Side-chain replacements in a minibinder against a DUF3299 domain-containing protein

The target is a DUF3299 domain-containing protein from Rhodobacterales.

Target sequence: MGMSGALLPTVASADKPAALTIPKDEVKPDGPPALSWEDLIPPGTPYSEIIAEGEIDRVNDRWKPVFDEHGTKLNHKFDGQTVQISGFIVPFGVTKGGVREFLLAPRQSVCSHVAPPPPNQIVLASSEEPIPSNLLWAAVRMTGTLKAEPLSTSIAEVGYQLSVDQAEMFFG

Starting binder sequence: GLSIREKMRQTMDFLEELAEEKKREFRQAEREGRADEVRDEFERFMNFFPDYSALYERVEAQAAANQ

The predicted pose of the binder on its target:
């Protein structure tokens, strides 16, 4: 039985954020597999949708929407593998020596009023060697070991952790 | 170790100092006719800094409300 079943046409989410698409011309062709943010969603799982307003903290200007369960589904295919993933840094501490702990996200936040990404679209990253601080305001490509491991932080619910080996500016 | 709030405060101190350096650097480049060499990075920094500052202010407000 060697028939490859044609996949049934599926209705793709029309609301996929543009920031999930990495420009192909700027991805290096060699090295560890380069993941898109869609790769962090399990095959067959749609992109997460907000299903309720959730908590609105007007004093702290914070919105914690309720996501459907799709946003908490994690792809374990890459657990323990060295991968590349590109995004934007939200640092937990920066000194003259650089930054060691941060979130990696698919979009640079320009306005803090925007709902956070769902957990399968947020990576908690750490680096033993400090990352130069000038990368904080650039798109970056991170090379490191990925693991699907949820964690709650005060500023985000994260689905993945990354032990960073190398960070480089990612631009066109 | 330090809490996320404390780490973000350290980051704000660093970024405030850096913002003054970036402004001086950009003005110097303008005087020397080199603004095009530094404009893109300067603008990315100036977009990043207010967003991070707003995030930090929310973290501080949350901590104050919990006290």
């Amino acid at each position: 039985m060697g028939m490859s079943g044609a996949l049934l046409p599926t209705v793709a989410s029309a609301d996929k954020p543009a920031a999930l698409t990495i420009p192909k011309d700027e991805v290096k062709p060699d090295g560890p597999p380069a993941l898109s943010w869609e790769d962090l969603i399990p095959p067959g799982t749609p992109y997460s949708e907000i299903i309720a307003e959730g908590e609105i903290d007007r004093v702290n200007d914070r919105w914690k929407p309720v996501f459907d369960e799709h946003g908490t589904k994690l792809n374990h295919k890459f657990d323990g593998q060295t991968v590349q993933i590109s995004g934007f840094i939200v640092p937990f501490g920066v000194t003259k020596g650089g930054v060691r702990e941060f979130l990696l996200a698919p979009r640079q936040s320009v306005c803090s009023h925007v709902a956070p990404p769902p957990p399968n679209q947020i990576v908690l990253a750490s680096s033993e060697e400090p990352i130069p601080s000038n990368l904080l305001w650039a798109a970056v490509r991170m090379t490191g070991t990925l693991k699907a491991e949820p964690l709650s932080t005060s500023i985000a619910e994260v689905g993945y952790q990354l032990s960073v080996d190398q960070a480089e500016m990612f631009f066109g | 170790g330090l809490s996320i709030r404390e780490k973000m405060r350290q980051t704000m101190d660093f970024l405030e100092e850096l913002a003054e350096e970036k402004k001086r650097e950009f003005r110097q480049a303008e005087r020397e006719g080199r603004a095009d060499e530094v404009r893109d990075e300067f603008e990315r920094f100036m977009n990043f800094f207010p967003d991070y500052s707003a995030l930090y202010e929310r973290v501080e407000a949350q901590a104050a409300a919990n006290q």

All structures and changes in binding described here are computer predictions, with no laboratory measurement behind them.

Variant 1. The starting binder is the first template. F45H replaces a phenylalanine in its second helix that packs against target W137. The replacement is predicted to diminish binding sharply, and the template is unchanged. Histidine still meets W137, but binder E41 loses its hydrogen bond to that tryptophan. A smaller, more polar ring is probably a poor partner for the broad indole surface.

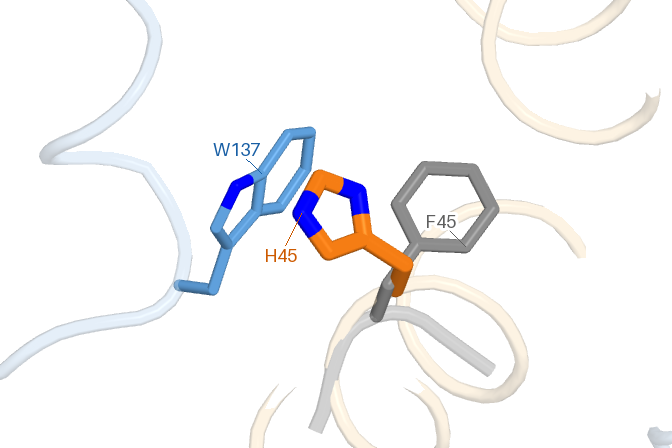
F45H beside target W137, with the old side chain in gray, the new one in orange and the target in blue. In every panel, a dashed line is a polar contact in that particular model; only those that persist from model to model count as bonds in the text.

Variant 2. Y52F removes the hydroxyl from a second-helix tyrosine that rests on target P91, a strand residue, and hydrogen-bonds to its backbone. Affinity is expected to fall, so Y52 stays. The ring remains on P91 and binder R58 gains contact with target R62, but the hydrogen bond is gone. This suggests that the site uses both the ring and its polar tip.

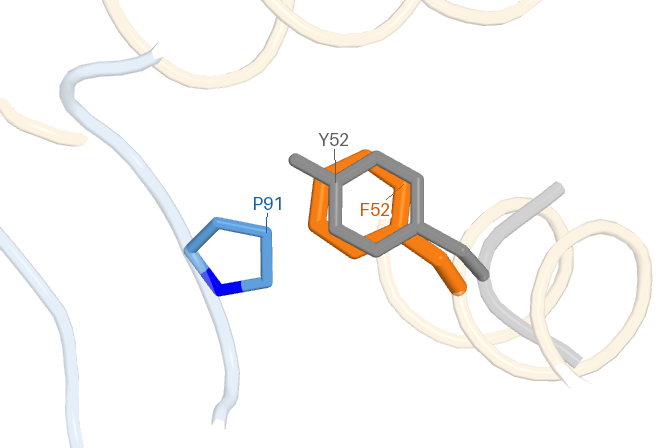
Y52F with target P91.

Variant 3. F48M alters a second-helix residue lying against target P91, L136 and W137. Predicted binding is about the same, and the replacement is not kept. Methionine holds L136 and W137 but leaves P91, while contacts appear elsewhere, including binder L55 on target I155. A flexible hydrophobic chain seems an adequate substitute, perhaps helped by those adjustments.

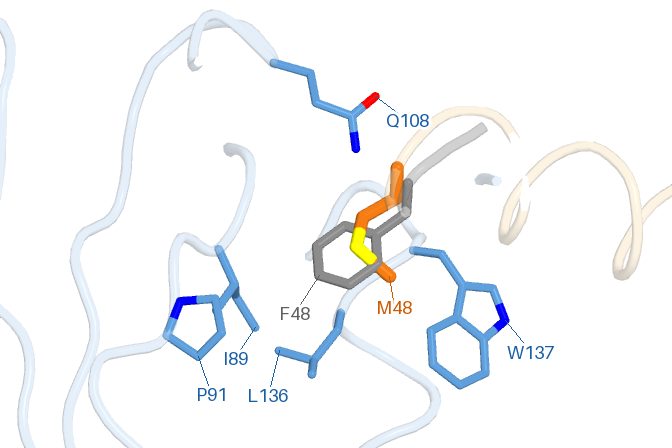
F48M among target I89, P91, Q108, L136 and W137.

Variant 4. N47F changes a second-helix asparagine that has no steady contact with the target. This is predicted to boost binding, and the variant becomes the template. F47 packs on Q108 in a target loop. Binder D51 also gains a hydrogen bond to the backbone of target C111, and binder Y52 and R58 reach target V90 and R62, respectively. The larger ring probably covers unused surface and helps seat the helix against the loop.

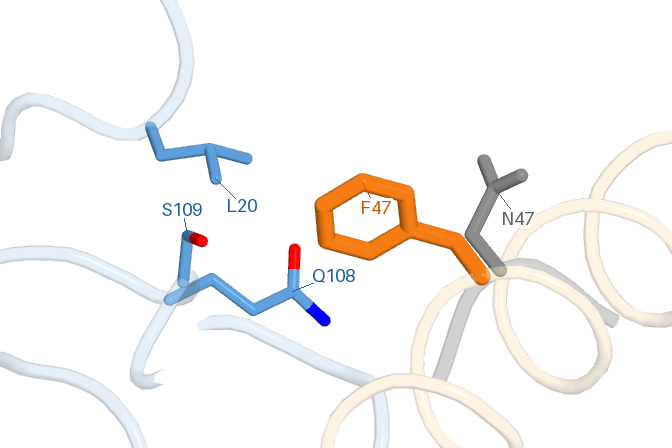
N47F near target L20, Q108 and S109.

Variant 5. V38I lengthens a second-helix side chain that makes no lasting target contact. Little change in affinity is expected, and the template keeps V38. Isoleucine does not engage the target either. Elsewhere, binder R44 and F47 pick up target L20 and A19, while binder I4 leaves target T153, Y52 leaves target V90, and T11 loses a hydrogen bond to target G93. The added carbon apparently has nothing on the target to cover.

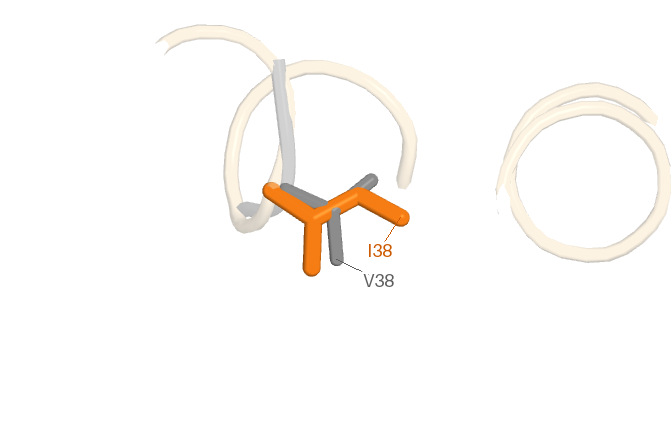
V38I, with no target residue close enough to draw.

Variant 6. Y52R replaces the tyrosine that now packs on target V90 and P91 and bonds to the P91 backbone. A large loss of binding is predicted, and Y52 is retained. The binder has no reliable modelled placement, so its new contacts cannot be read. Arginine can donate hydrogen bonds, but a flexible, charged chain plausibly cannot stand in for a ring on this nonpolar patch.

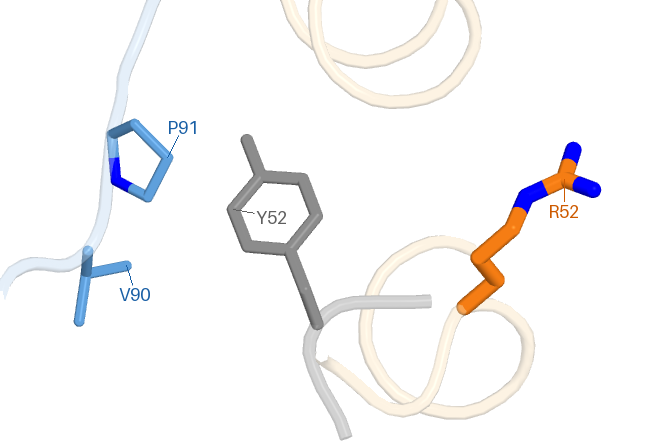
Y52R overlaid on the template's pose, with target V90 and P91.

Variant 7. A65M enlarges a residue near the end of the second helix that only grazes target R62. The variant is predicted to bind much as the template does and is set aside. Methionine finds no steady partner, although binder F47 gains contacts with target P17, A18 and A19. Position 65 seems too peripheral for added bulk to help.

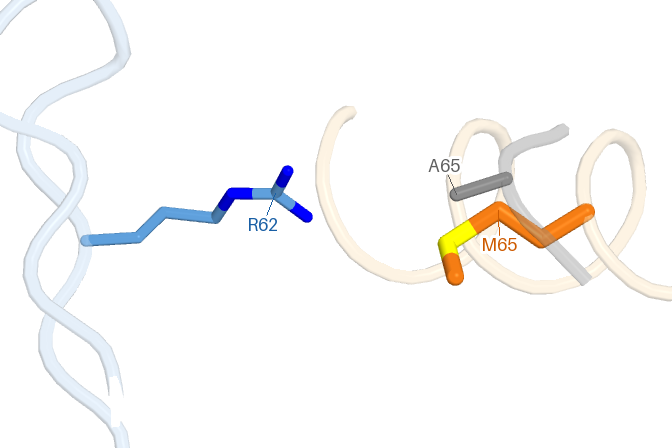
A65M near target R62.

Variant 8. K22M removes the charge from a first-helix lysine that just brushes target W137. Expected affinity is essentially unchanged, so K22 remains. Methionine forms no persistent target contact. Being near the tryptophan is apparently not enough for a more hydrophobic chain to pay off.

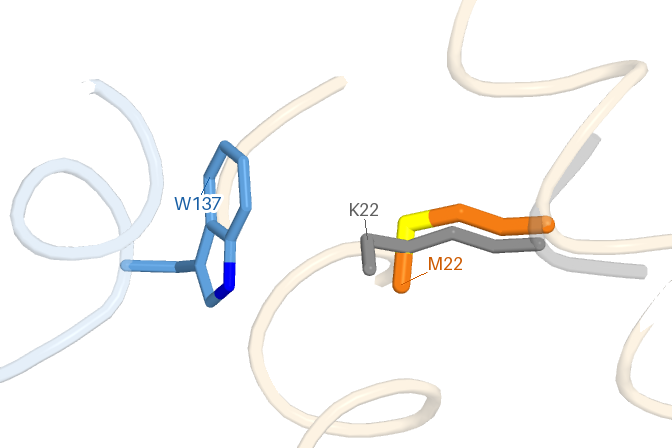
K22M near target W137.

Variant 9. D51F replaces a second-helix aspartate that lies along target loop residues S109, V110 and C111 and hydrogen-bonds to the backbone of V110 and C111. This is expected to reduce affinity greatly and is not adopted. The binder shifts, and F51 packs on target Q108 instead. A carboxylate can accept hydrogen bonds from backbone NH groups, whereas phenylalanine cannot and may also crowd the loop.

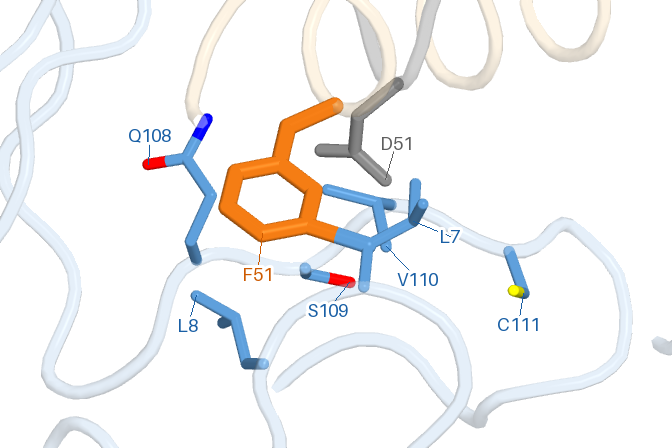
D51F with target L7, L8 and Q108 through C111.

Variant 10. T11F changes a first-helix threonine that packs on target V94 and hydrogen-bonds to the loop backbone at G93 and V94. Predicted binding drops steeply, and the template stands. No dependable arrangement of the complex emerges. The helix runs close to the target backbone here, so the likely problem is a lack of room for the ring.

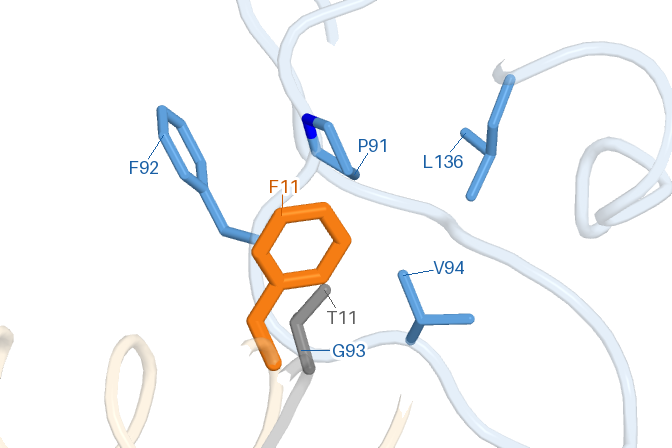
T11F overlaid on the template's pose, with target P91 through V94 and L136.

Variant 11. D51K reverses the charge of the aspartate that bonds to the backbone of target V110 and C111. The replacement is predicted to diminish binding, though less than D51F, and D51 is kept. Lysine touches only target S109. Like phenylalanine, it cannot accept the loop's hydrogen bonds, but its flexibility may make it easier to accommodate.

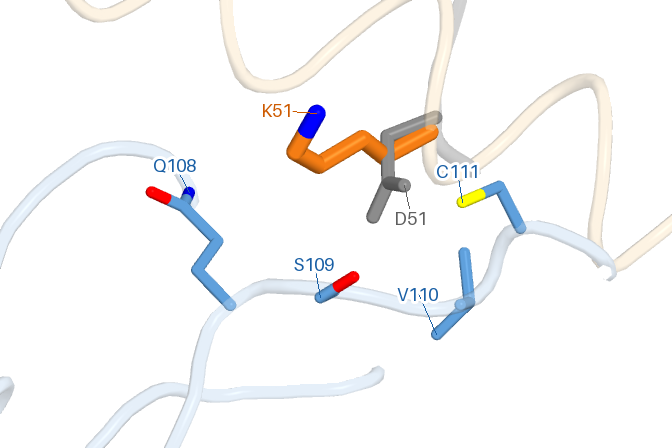
D51K beside target Q108 through C111.

Variant 12. L55K puts a charge in place of a second-helix leucine that packs on target V110. Lower affinity is expected, and the template keeps L55. Lysine contacts target V90 instead, while binder F47 takes up V110. Among other losses, binder D51 gives up its bond to target C111 and binder F14 leaves target T95. A charged group probably sits poorly by these valines and may disturb the neighboring aspartate.

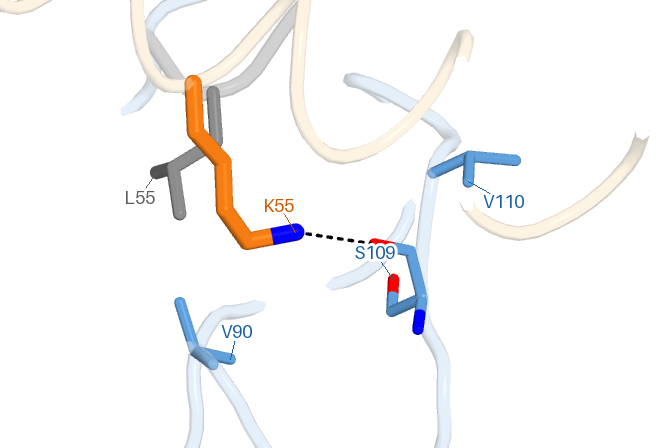
L55K with target V90, S109 and V110.

Variant 13. Q62D changes a glutamine late in the binder's second helix that makes marginal contact with target R62. No appreciable change in binding is predicted, so it is not carried forward. Binder D62 does form a salt bridge with target R62. At the edge of the interface, such a pair may gain little over leaving both charges in water.

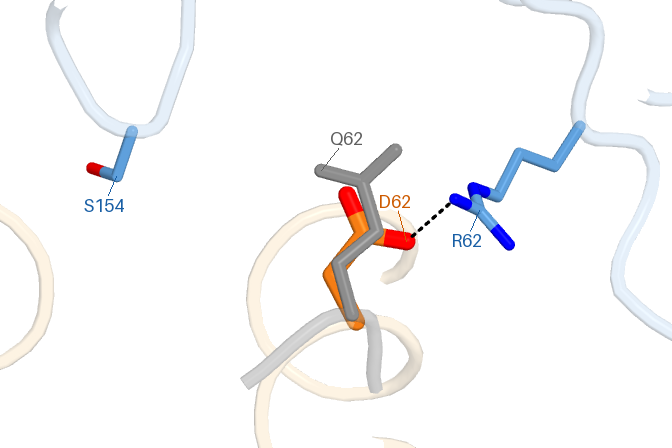
Binder Q62D with target R62 and S154.

Variant 14. F45V trades the ring that lies on target W137 for a short, branched side chain. This is expected to reduce affinity, and F45 stays. Valine still touches W137, and binder T11 loses its bond to target G93, a loss that V38I tolerates. More likely, valine simply covers too little of the tryptophan despite being nonpolar.

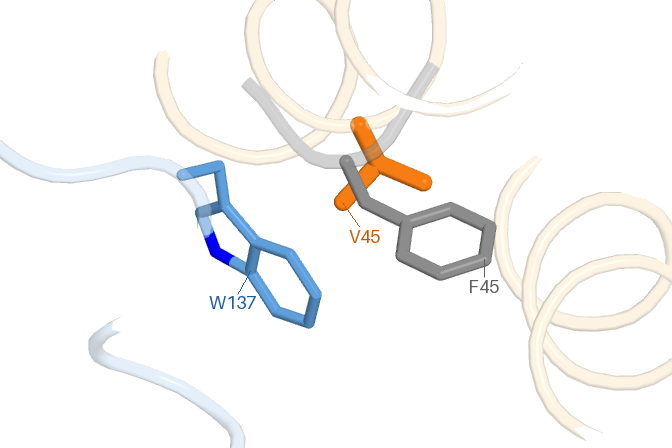
F45V beside target W137.

Variant 15. F45H again replaces the phenylalanine on target W137, this time in the template carrying N47F. Binding is predicted to weaken greatly, and the template is unchanged. Histidine both packs on W137 and hydrogen-bonds to it, but binder E41 again loses its own bond there. Scattered new contacts, including binder L15 on W137, do not compensate. Since valine is less damaging, polarity appears to cost more than reduced size at this position.

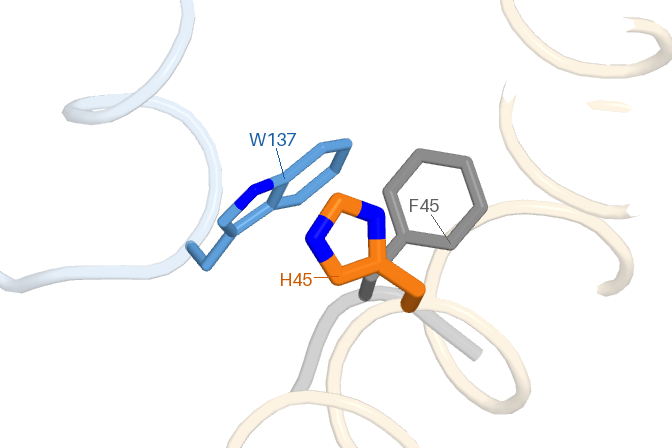
F45H in the N47F template, beside target W137.

Variant 16. F47Y adds a hydroxyl to the ring that packs on target Q108. Expected affinity stays about level, and F47 is retained. Tyrosine keeps Q108 and also reaches target P17, A18 and A19, while binder R44 gains target F171. The shared aromatic ring seems to be what matters, with no net benefit from the extra reach.

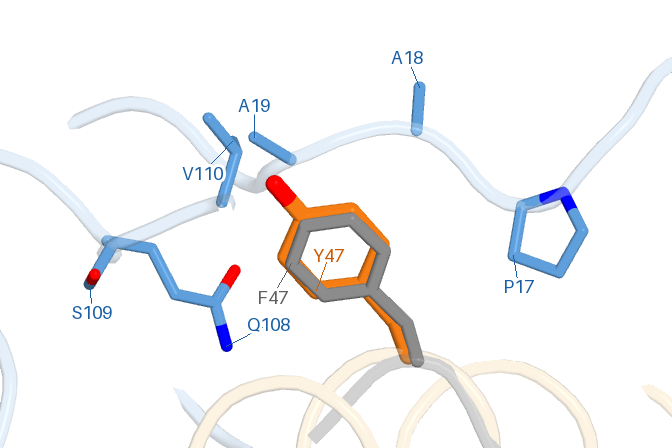
F47Y with target P17 through A19 and Q108 through V110.

Variant 17. R5D reverses the charge of an arginine early in the first helix that only skims target S154. It is predicted to diminish binding, so R5 remains. Aspartate has no steady target contact, but the binder shifts and its R58 bonds to the backbone of target S112. The contacts lost elsewhere match those lost with the neutral V38I, so they do not readily explain the result.

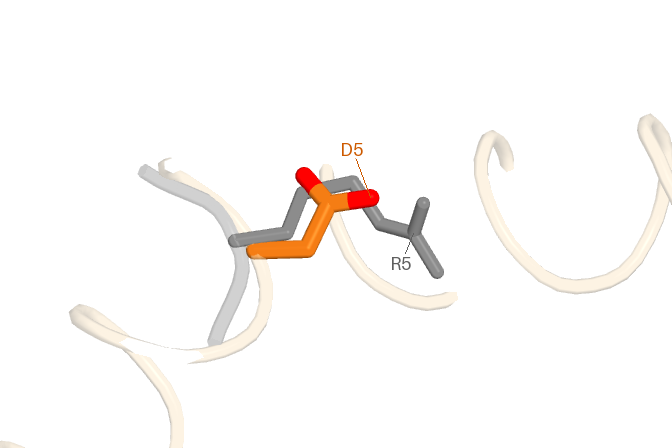
R5D, with no target residue close enough to draw.

Variant 18. T11A shortens the threonine that packs on target V94 and bonds to the backbone of G93 and V94. The replacement is expected to enhance affinity, and the variant becomes the template. Alanine gives up those hydrogen bonds but packs on both residues. Binder M8 gains contact with target F92, while binder F14 leaves target S133. Taken with T11F, this suggests a tight site where a small side chain lets the helix settle against the loop.

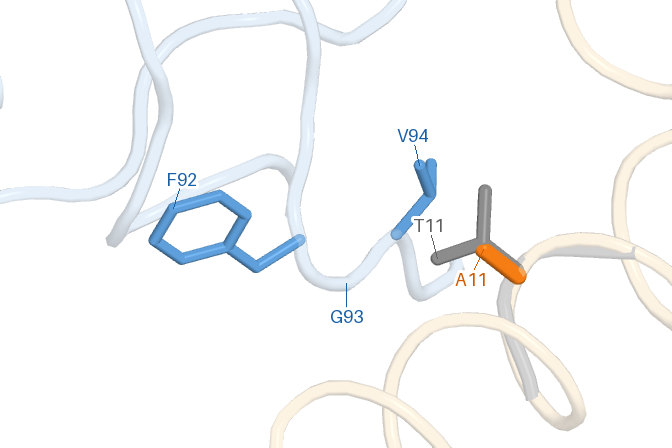
T11A against target F92, G93 and V94.

The best design overall carries N47F and T11A and is predicted to bind far better than the starting binder, with a confidently modelled interface.

Final binder sequence: GLSIREKMRQAMDFLEELAEEKKREFRQAEREGRADEVRDEFERFMFFFPDYSALYERVEAQAAANQ

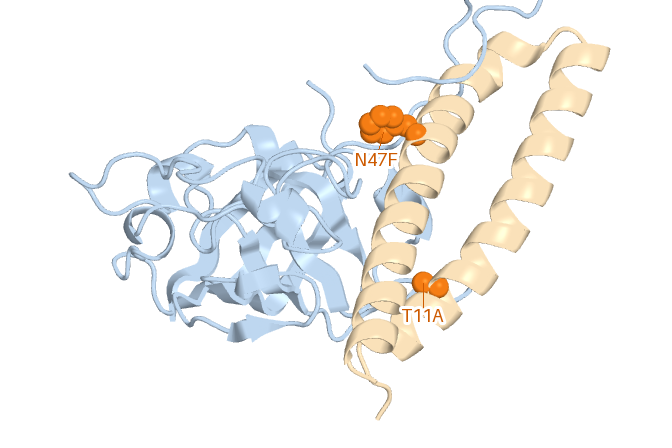
The final complex, with the target in pale blue, the binder in pale orange and the side chains that differ from the start as orange spheres.

The predictions favor a first helix that fits closely along the target loop from F92 to K96. Alanine suits binder position 11, where a bulky ring is very poorly tolerated. Around it, binder I4, K7 and M8 pack on target F92, K7 pairs with target E101, and F14 covers target V94 through K96, although none of these is tested by replacement.

On the second helix, the predictions favor a large nonpolar ring at position 45 against target W137, which binder L18, K22, E41, R44 and F48 also surround. Position 47 benefits from an aromatic ring on target Q108, and position 48 accepts phenylalanine or methionine. The preferred polar groups meet target backbone: aspartate at 51 beside V110 and C111, though the final model shows only packing there, and tyrosine at 52 on P91. Leucine is preferred to lysine at 55.

The modelled outcomes argue against histidine or valine at 45, phenylalanine or lysine at 51, loss of the hydroxyl or ring at 52, and aspartate at 5. Added hydrophobicity at 22, 38 or 65 and a peripheral salt bridge from binder position 62 bring no predicted gain.